# Questions at an interface: redesigning a minibinder against a bacteriocin immunity protein

The target is a bacteriocin immunity protein from Lactobacillus, possibly one domain of it. Proteins of this family protect bacteria from the bacteriocins they or their relatives make.

Target sequence: MSEKKLSNDSLAFKNELEELASKQEVLDNKKLTELFDQAIDRITNNESIQSVASNLYHQLQANFSENDLPSYLVSFQLEIAKYAQVASSGITMGIFKK

The binder is a small helical protein of 81 residues.

Starting binder sequence: PPIEELLSMSKEEVIEFLKELLERKEERLEELGVSIESVRRMMEDNADKIARHVVNMVRKGEKEEEISEFIDELIEVVKRQ

Structure prediction before any mutation:
């Protein structure tokens, strides 16, 4: 009797990842396929968008230059860059503990 | 065509060229409910990555139509923000 409990935002992000993962440039590249499959799996297991997107951004940046990627993946990196920019003070975690 | 001139432009000049192409997208921006200023801000905030990618598109022989499609993708990014 378990049901998926993904939020609407997580479902939308998962759908976007699945759409990108179906594109030829991803299917033709084992590392891209691995990264997107891992991200889809983590979202499916109810990990936060923040955590999954931050990791994916970092992995894409570490493994590929802008010159290695088709335009739609560069635009996707730009879309998720905000999740990797949580270099703010980290006050949010302290607040939630209270 | 003026697109090959991008190969000799500075980052700032490339971004200004992209902003000119963006101005031709007014109907699309209105249809999507995206302000042109939001897209300009994103282009400026990410100028290095965007300019390098566009210059490389031209080096690979891609044409203005492909660059226009990339701008459409950037509009969609802003829409999803």
């Amino acid at each position: 009797m378990s049901e998926k409990k993904l939020s609407n935002d997580s479902l939308a992000f998962k759908n976007e990842l699945e759409e990108l993962a179906s594109k030829q440039e991803v299917l033709d590249n084992k590392k891209l396929t691995e990264l997107f499959d891992q991200a889809i799996d983590r979202i499916t297991n109810n990990e936060s968008i923040q955590s999954v997107a931050s990791n994916l951004y970092h992995q894409l940046q570490a493994n590929f230059s802008e010159n290695d990627l088709p335009s739609y993946l560069v635009s996707f990196q730009l879309e998720i860059a905000k999740y990797a920019q949580v270099a703010s003070s980290g006050i949010t975690m302290g607040i939630f503990k209270k | 065509p003026p697109i090959e001139e991008l190969l000799s432009m500075s980052k700032e000049e490339v971004i200004e060229f992209l902003k000119e192409l963006l101005e031709r997208k007014e109907e699309r921006l209105e249809e999507l409910g995206v302000s042109i200023e939001s897209v300009r801000r994103m282009m400026e905030d990410n100028a290095d990555k965007i300019a390098r990618h566009v210059v490389n598109m031209v080096r690979k022989g891609e044409k203005e139509e492909e660059i226009s499609e990339f701008i459409d993708e950037l509009i969609e990014v802003v829409k999803r923000q």

No laboratory measurement stands behind what follows: the structures are computed, and each effect is called from a structure prediction model's own score for the interface.

In the starting model, the binder lays helices 3 and 4 against the target. On helix 3, N46, K49 and I50 meet target L78, while K49 and R52 pair with the acidic target residue E66. H53 reaches target S71 and V74, and N56 and K60 sit by target N67. On helix 4, F70 covers target S71 and V74, E73 lies against S71, and V77 touches S75 and E79. At the end of the chain, R80 forms salt bridges with target E16 and E79, and Q81 hydrogen-bonds to K82 and to the backbone of E79.

Both chains have a residue E66, so the text says which is meant. Each mutant is compared with the reference, the best design so far, which at first is the starting binder.

## 1. Q81H

Q81 lies in the loop after helix 4. It hydrogen-bonds to target K82 and to the backbone of target E79, and also rests against K82. State whether Q81H is favourable or unfavourable for binding.

Prediction: Unfavourable. The mutant ranks below the reference, which stays unchanged. H81 still lies against K82, but both hydrogen bonds are gone, and R80 loses its salt bridge with target E16. N56 gains a hydrogen bond to the backbone of N67. The likely reason is that this gain does not make up for the lost polar contacts.

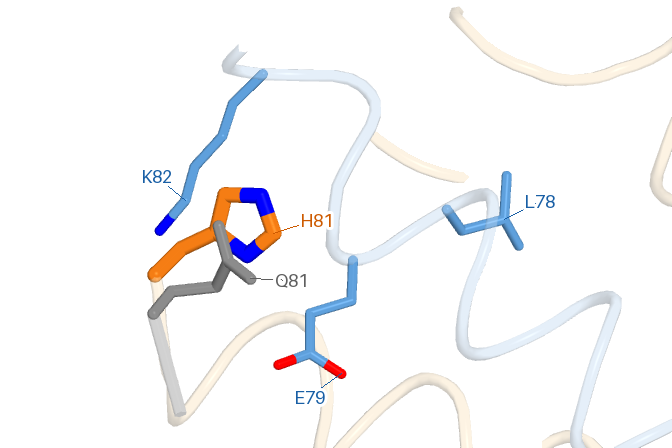
Close-up of Q81H, with the old side chain in gray, the new one in orange and target residues L78, E79 and K82 in blue. Only one of the repeated predictions is pictured each time, with dashes for its possible hydrogen bonds; the description keeps to bonds found in a majority of the models.

## 2. K49W

K49 sits in the middle of helix 3. Its charged end pairs with target E66 and hydrogen-bonds to Q61, while its chain lies along V74 and L78. Does K49W do anything to binding at all?

Prediction: Yes, it weakens it. The reference keeps K49. The model does not place W49 reliably, so its new contacts cannot be read. A plausible reason is charge: tryptophan is large and aromatic, but it cannot form a salt bridge with an acidic neighbour.

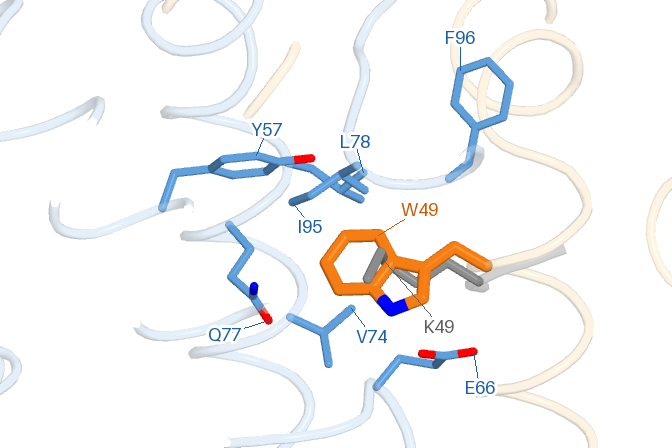
Close-up of K49W with target residues including E66, V74 and L78.

## 3. I50V + M57R

Both residues are on helix 3. I50 packs against target L78, and M57 only grazes S71. Is binding lost with I50V + M57R?

Prediction: Yes, binding declines, and neither substitution is kept. Neither new side chain has a dependable position in the model. Valine is smaller than isoleucine and may fill the space by L78 less well, while arginine brings a charge to a spot that had none. The two were tried only together, so the loss cannot be assigned to either.

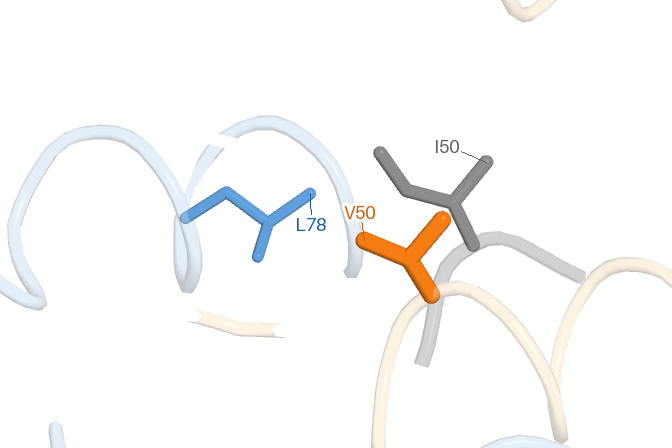
Close-up of I50V beside target residue L78.

## 4. R52M

R52, also on helix 3, forms a salt bridge with target E66. Methionine is similarly long but uncharged. I'm sorry to bother you, but could you say whether R52M is a favourable change for binding the target?

Prediction: Neutral, neither favourable nor harmful. The reference keeps R52. M52 makes only slight contact with target E66 and N67. Elsewhere, R80 loses its salt bridge with E16 and Q81 no longer rests against K82. Since the ranking hardly moves, the salt bridge from R52 probably contributes little here.

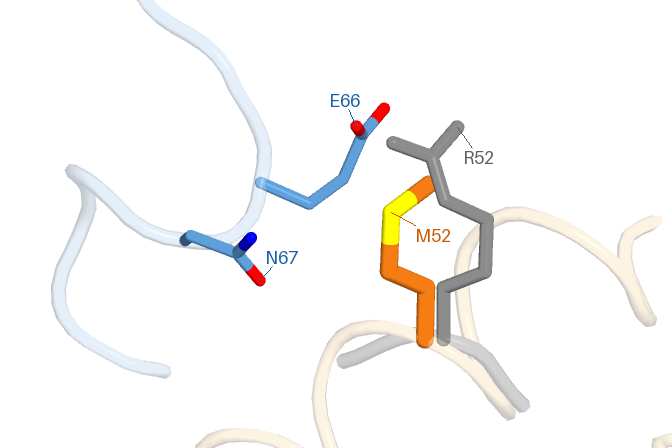
Close-up of R52M with target residues E66 and N67.

## 5. V77L

V77 is on helix 4, where its small side chain packs against target S75 and E79. Leucine is also greasy but larger. State whether V77L is favourable or unfavourable for binding.

Prediction: Unfavourable. V77 stays in the reference. L77 now packs against L78 and E79 and gives up S75, while Q81 loses its packing on K82. Touching another hydrophobic residue does not rescue the mutant, so the extra size may simply fit this spot poorly.

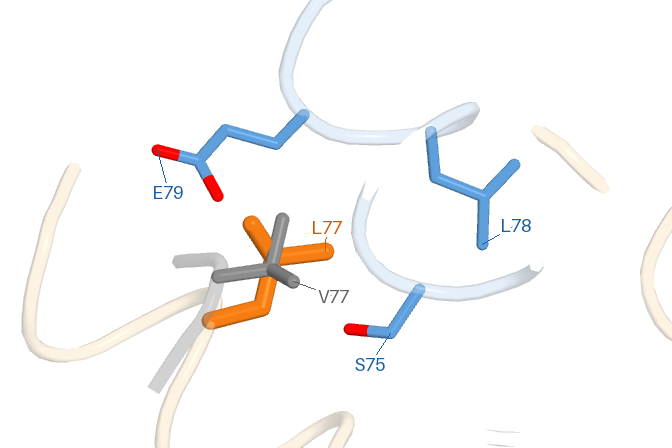
Close-up of V77L with target residues S75, L78 and E79.

## 6. N46F

N46 is near the start of the helix 3 contact surface, lying against target L78. Asparagine is polar, and phenylalanine is a large, greasy ring. Does N46F do anything to binding at all?

Prediction: Yes, it strengthens it. The mutant becomes the new reference, so F46 is carried forward. F46 keeps the contact with L78 and adds one with A81. Both target residues are hydrophobic, so the likely gain is a greasy side chain covering a greasy patch.

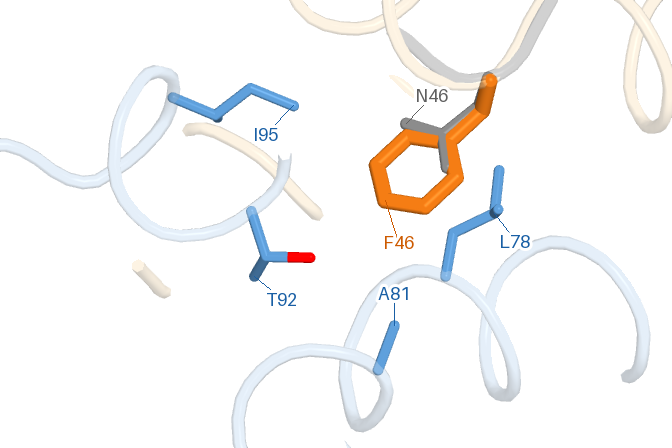
Close-up of N46F, the old binder laid onto the new pose, with target residues L78, A81, T92 and I95.

## 7. K49Q + V77F

Here helix 3 and helix 4 change together. K49 has its salt bridge with target E66, its hydrogen bond to Q61 and its packing on V74 and L78; V77 packs on S75 and E79. Is binding lost with K49Q + V77F?

Prediction: Yes, binding declines, and by a large margin. The reference keeps K49 and V77. Neither new side chain is placed with confidence. Glutamine is polar but uncharged, so it cannot replace the salt bridge, and phenylalanine is much bulkier than valine. Either change could be responsible, and the pair does not separate them.

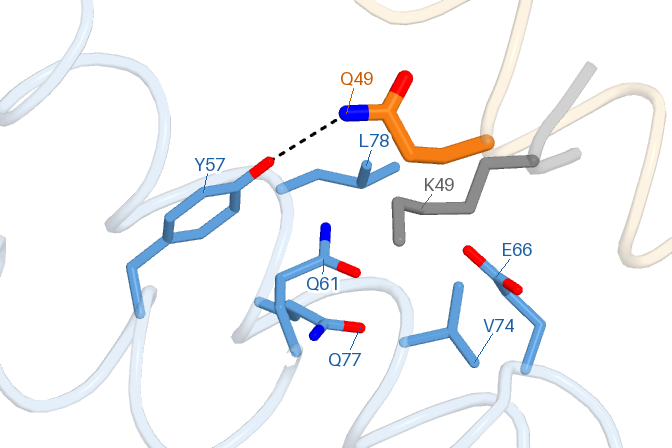
Close-up of K49Q with target residues including Q61, E66, V74 and L78.

## 8. M42V + D45N

These residues are on helix 3, and neither has a lasting contact with the target. One substitution shortens a greasy side chain; the other removes a negative charge. I'm sorry to trouble you again, but is M42V + D45N a favourable change for binding the target?

Prediction: Neutral, neither favourable nor harmful. The reference is unchanged. V42 and N45 make no lasting target contact either, which fits the flat result.

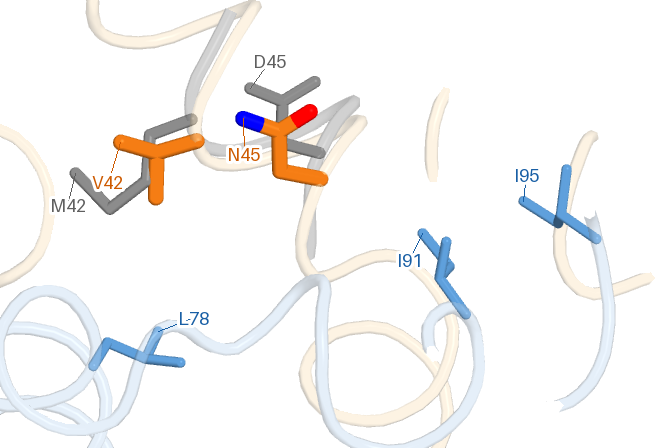
Close-up of M42V and D45N with the nearest target residues, L78, I91 and I95.

## 9. R80S + Q81E

In the current reference, R80 forms a salt bridge with target E79. Q81 hydrogen-bonds to K82 and to the backbone of E79, and rests on K82. State whether R80S + Q81E is favourable or unfavourable for binding.

Prediction: Unfavourable. Both original residues stay. S80 has only faint contact with E79 and K82, and E81 only faint contact with K82. Glutamate could in principle attract the positive K82, but no salt bridge appears. The loss of polar contacts probably matters, though the shares of the two substitutions remain unknown.

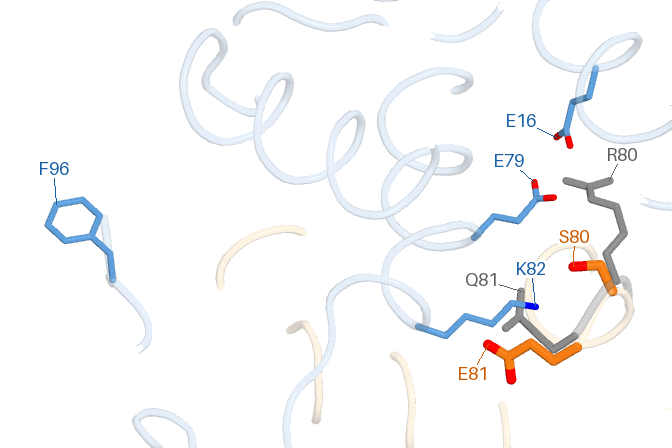
Close-up of R80S and Q81E with target residues E16, E79, K82 and F96.

## 10. R41M

R41 is at the early end of helix 3 and holds no steady contact with the target. Methionine removes its positive charge. Does R41M do anything to binding at all?

Prediction: Not really, it's neutral. R41 remains in the reference. M41 finds no steady contact either, so the interface has little reason to respond.

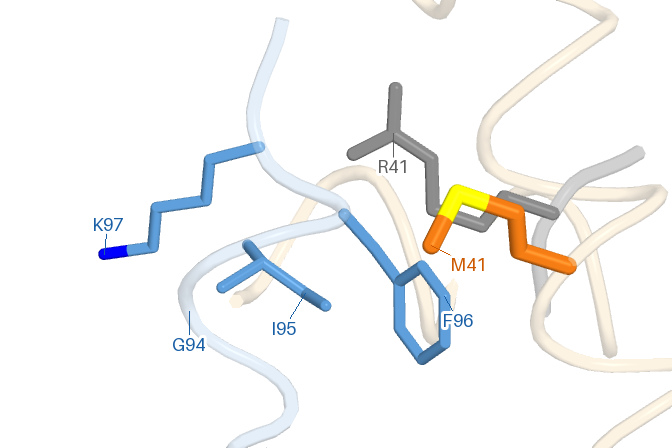
Close-up of R41M with target residues G94, I95, F96 and K97.

## 11. D48Y

D48 is on helix 3 between the contact residues F46 and K49, yet makes no steady contact itself. Tyrosine replaces a small acid with a large aromatic ring. Is binding lost with D48Y?

Prediction: Yes, binding declines, and the drop is large. D48 is retained. Y48 has no trustworthy position in the model, and D48 had no contact to lose, so the contacts do not explain the result.

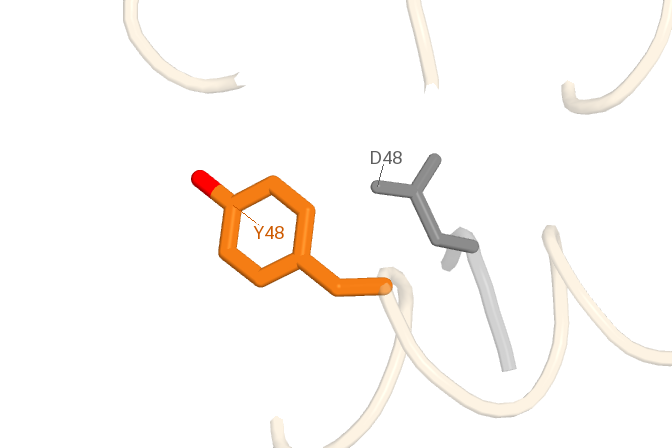
Close-up of D48Y, where no target residue is close enough to be drawn.

## 12. F46W

F46, carried forward earlier, packs against target L78 and A81. Tryptophan is also aromatic, but larger. Might I ask, with apologies, whether F46W is a favourable change for binding the target?

Prediction: Neutral, neither favourable nor harmful. F46 stays in the reference. W46 packs against the same two residues, L78 and A81, so either aromatic ring seems able to cover this patch.

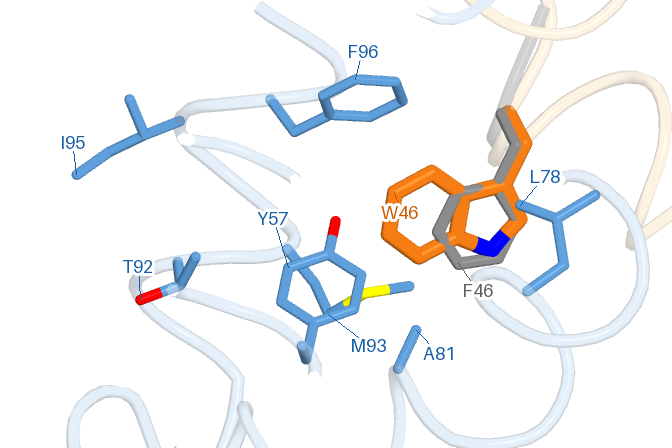
Close-up of F46W with target residues including L78 and A81.

## 13. L74N

L74 is on helix 4 and only brushes target S75 and L78. Asparagine swaps its greasy side chain for a polar one. State whether L74N is favourable or unfavourable for binding.

Prediction: Unfavourable, and strongly so. L74 is kept. The model gives no reliable position for N74. The reference contacts are too slight to account for so large a fall on their own; the loss of a hydrophobic side chain may matter in some way they do not show.

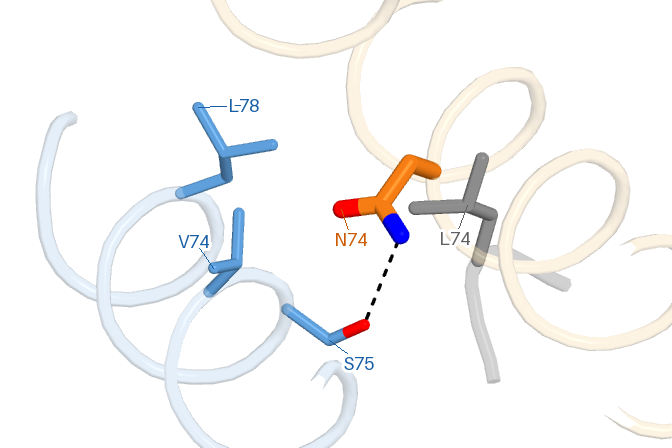
Close-up of L74N with target residues V74, S75 and L78.

## 14. E66D + E73L

Both binder residues are on helix 4. The binder's E66 has no steady target contact, while E73 lies against target S71. Does E66D + E73L do anything to binding at all?

Prediction: Yes, it strengthens it. D66 and L73 both join the reference. D66 still has no steady target contact, whereas L73 packs against S71 and now Y72. The added contact with an aromatic neighbour suggests that the greasy leucine helps, but the pair was not tested apart.

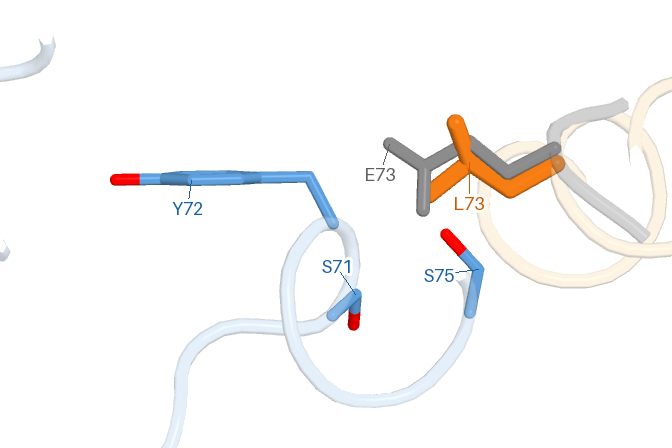
Close-up of E73L with target residues S71, Y72 and S75.

## 15. R80M

R80, near the end of helix 4, forms salt bridges with target E16 and E79. Methionine keeps some length but has no charge. Is binding lost with R80M?

Prediction: Yes, binding declines, by a large margin. The reference keeps R80. M80 cannot be placed with confidence. It cannot form salt bridges with the two acids, and an exposed greasy side chain may suit this charged corner badly.

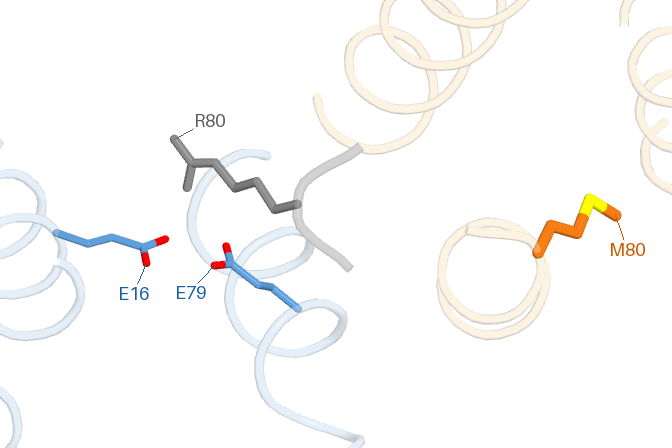
Close-up of R80M, the variant laid onto the earlier design's pose, with target residues E16 and E79.

## 16. V77R

V77 packs against target S75 and E79. Arginine is far larger and positively charged, with two target acids nearby. I'm sorry to ask once more, but is V77R a favourable change for binding the target?

Prediction: No, unfavourable, and by a wide margin. V77 stays. Yet R77 forms salt bridges with E16 and E79, hydrogen-bonds to S75, and packs on S75, F76 and E79. R52 and L74 also gain packing, on target E66 and S75. Against this, K60 and Q81 lose their hydrogen bonds to the backbones of N67 and E79. The listed contacts do not explain so large a fall.

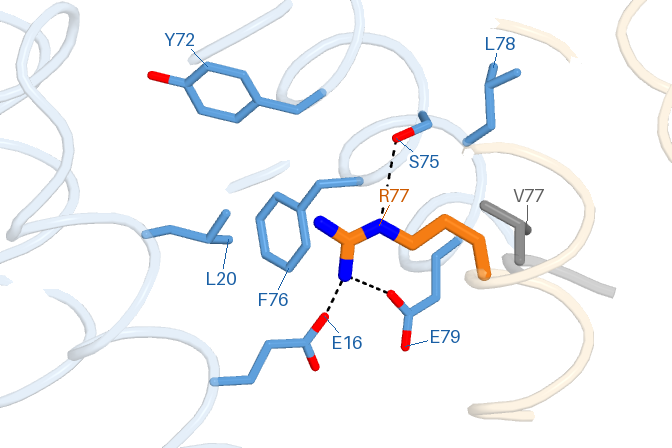
Close-up of V77R with target residues including E16, S75, F76 and E79.

## 17. R80S

R80 still bridges to target E16 and E79. Serine is small, polar and uncharged. State whether R80S is favourable or unfavourable for binding.

Prediction: Neither; it looks neutral. R80 remains in the reference. S80 has only faint contact with E79 and K82. V77 gains packing on L78, while L73 loses its packing on Y72. The salt bridges therefore seem dispensable when a small polar residue takes their place.

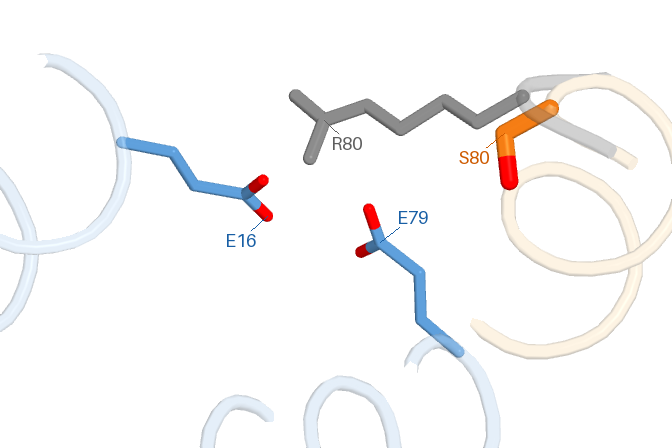
Close-up of R80S with target residues E16 and E79.

## 18. K49E + L73I

K49 still pairs with target E66, hydrogen-bonds to Q61 and packs on V74 and L78. L73 packs on S71 and Y72. Does K49E + L73I do anything to binding at all?

Prediction: Yes, it weakens it, and heavily. K49 and L73 are kept. Neither new side chain has a dependable position. Glutamate would put a negative charge near the target's own E66, where repulsion is likely. Isoleucine is a milder change, but its share is not isolated.

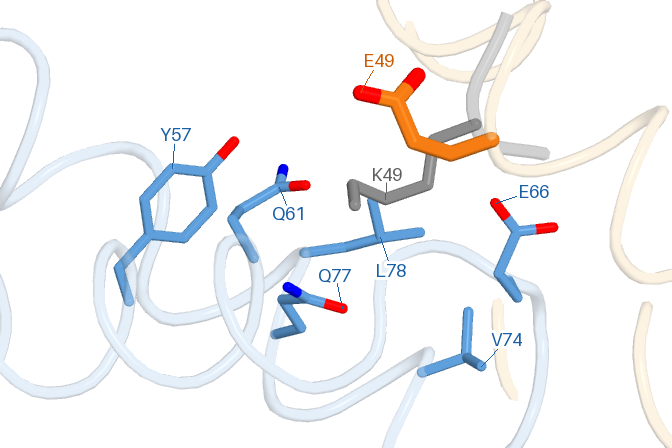
Close-up of K49E with target residues including Q61, E66, V74 and L78.

## 19. K49R

The same lysine, with the same contacts, is now replaced by arginine, which keeps the positive charge. Is binding lost with K49R?

Prediction: No, it's gained. The mutant becomes the reference. R49 forms a salt bridge with target D68, hydrogen-bonds to Q77 and packs on V74. H53 and N56 gain hydrogen bonds to D68, and R52 trades its salt bridge with E66 for a hydrogen bond to the backbone of S65. H53 also loses its hydrogen bond to the backbone of E66, and N56 its packing on N67. A retained positive charge, now paired with D68, is the likely benefit.

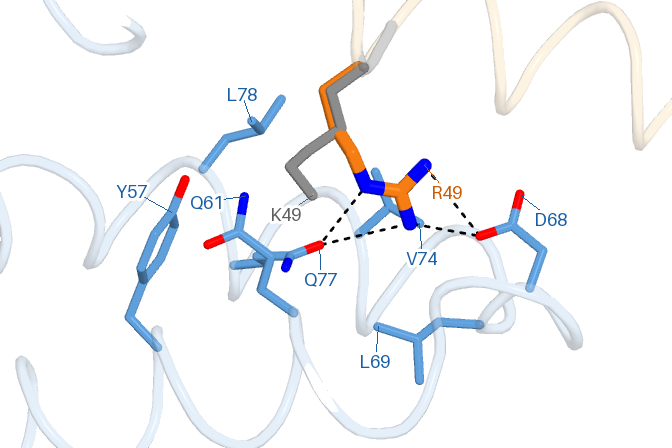
Close-up of K49R with target residues including Q61, D68, V74 and Q77.

## The final design

This last reference is the best design overall. It carries N46F, K49R, E66D and E73L, and is predicted to be far better than the starting binder.

Final binder sequence: PPIEELLSMSKEEVIEFLKELLERKEERLEELGVSIESVRRMMEDFADRIARHVVNMVRKGEKEEDISEFIDLLIEVVKRQ

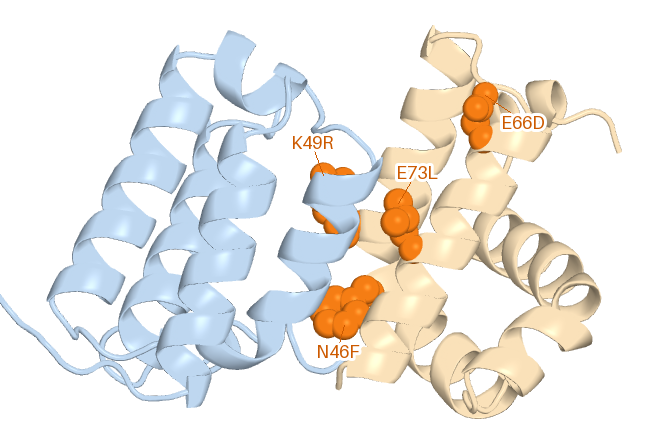
The whole final complex, with the target in pale blue, the binder in pale orange and the side chains that differ from the start as orange spheres.

## What this target wants from a binder

The predictions favor a greasy centre with well-placed charge around it. At binder position 46, facing target L78 and A81, they favor an aromatic side chain: phenylalanine improves on asparagine, and tryptophan does equally well. Position 49 wants a positive charge, with arginine ahead of lysine. Tryptophan there is unfavourable, and glutamine and glutamate appear only in losing pairs.

On helix 4, position 77 favors compact valine over leucine or arginine; phenylalanine also falls, but alongside another substitution. Leucine at 74 looks important, while leucine at 73 is promising but never tested alone. F70 and H53 cover target S71 and V74 in the final model, though neither was varied.

At the end of the chain, glutamine at 81 is preferred to histidine. Position 80 accepts serine in the later reference but not methionine, so a polar residue looks safer than a greasy one. Positions 41 and 52 tolerate methionine, although R52 was tested before it took up its final contact.

What to avoid, then, is bulk at 77, loss of positive charge at 49, and tyrosine at 48, even though D48 touches nothing. V77R adds the warning that more contacts do not guarantee a better predicted binder.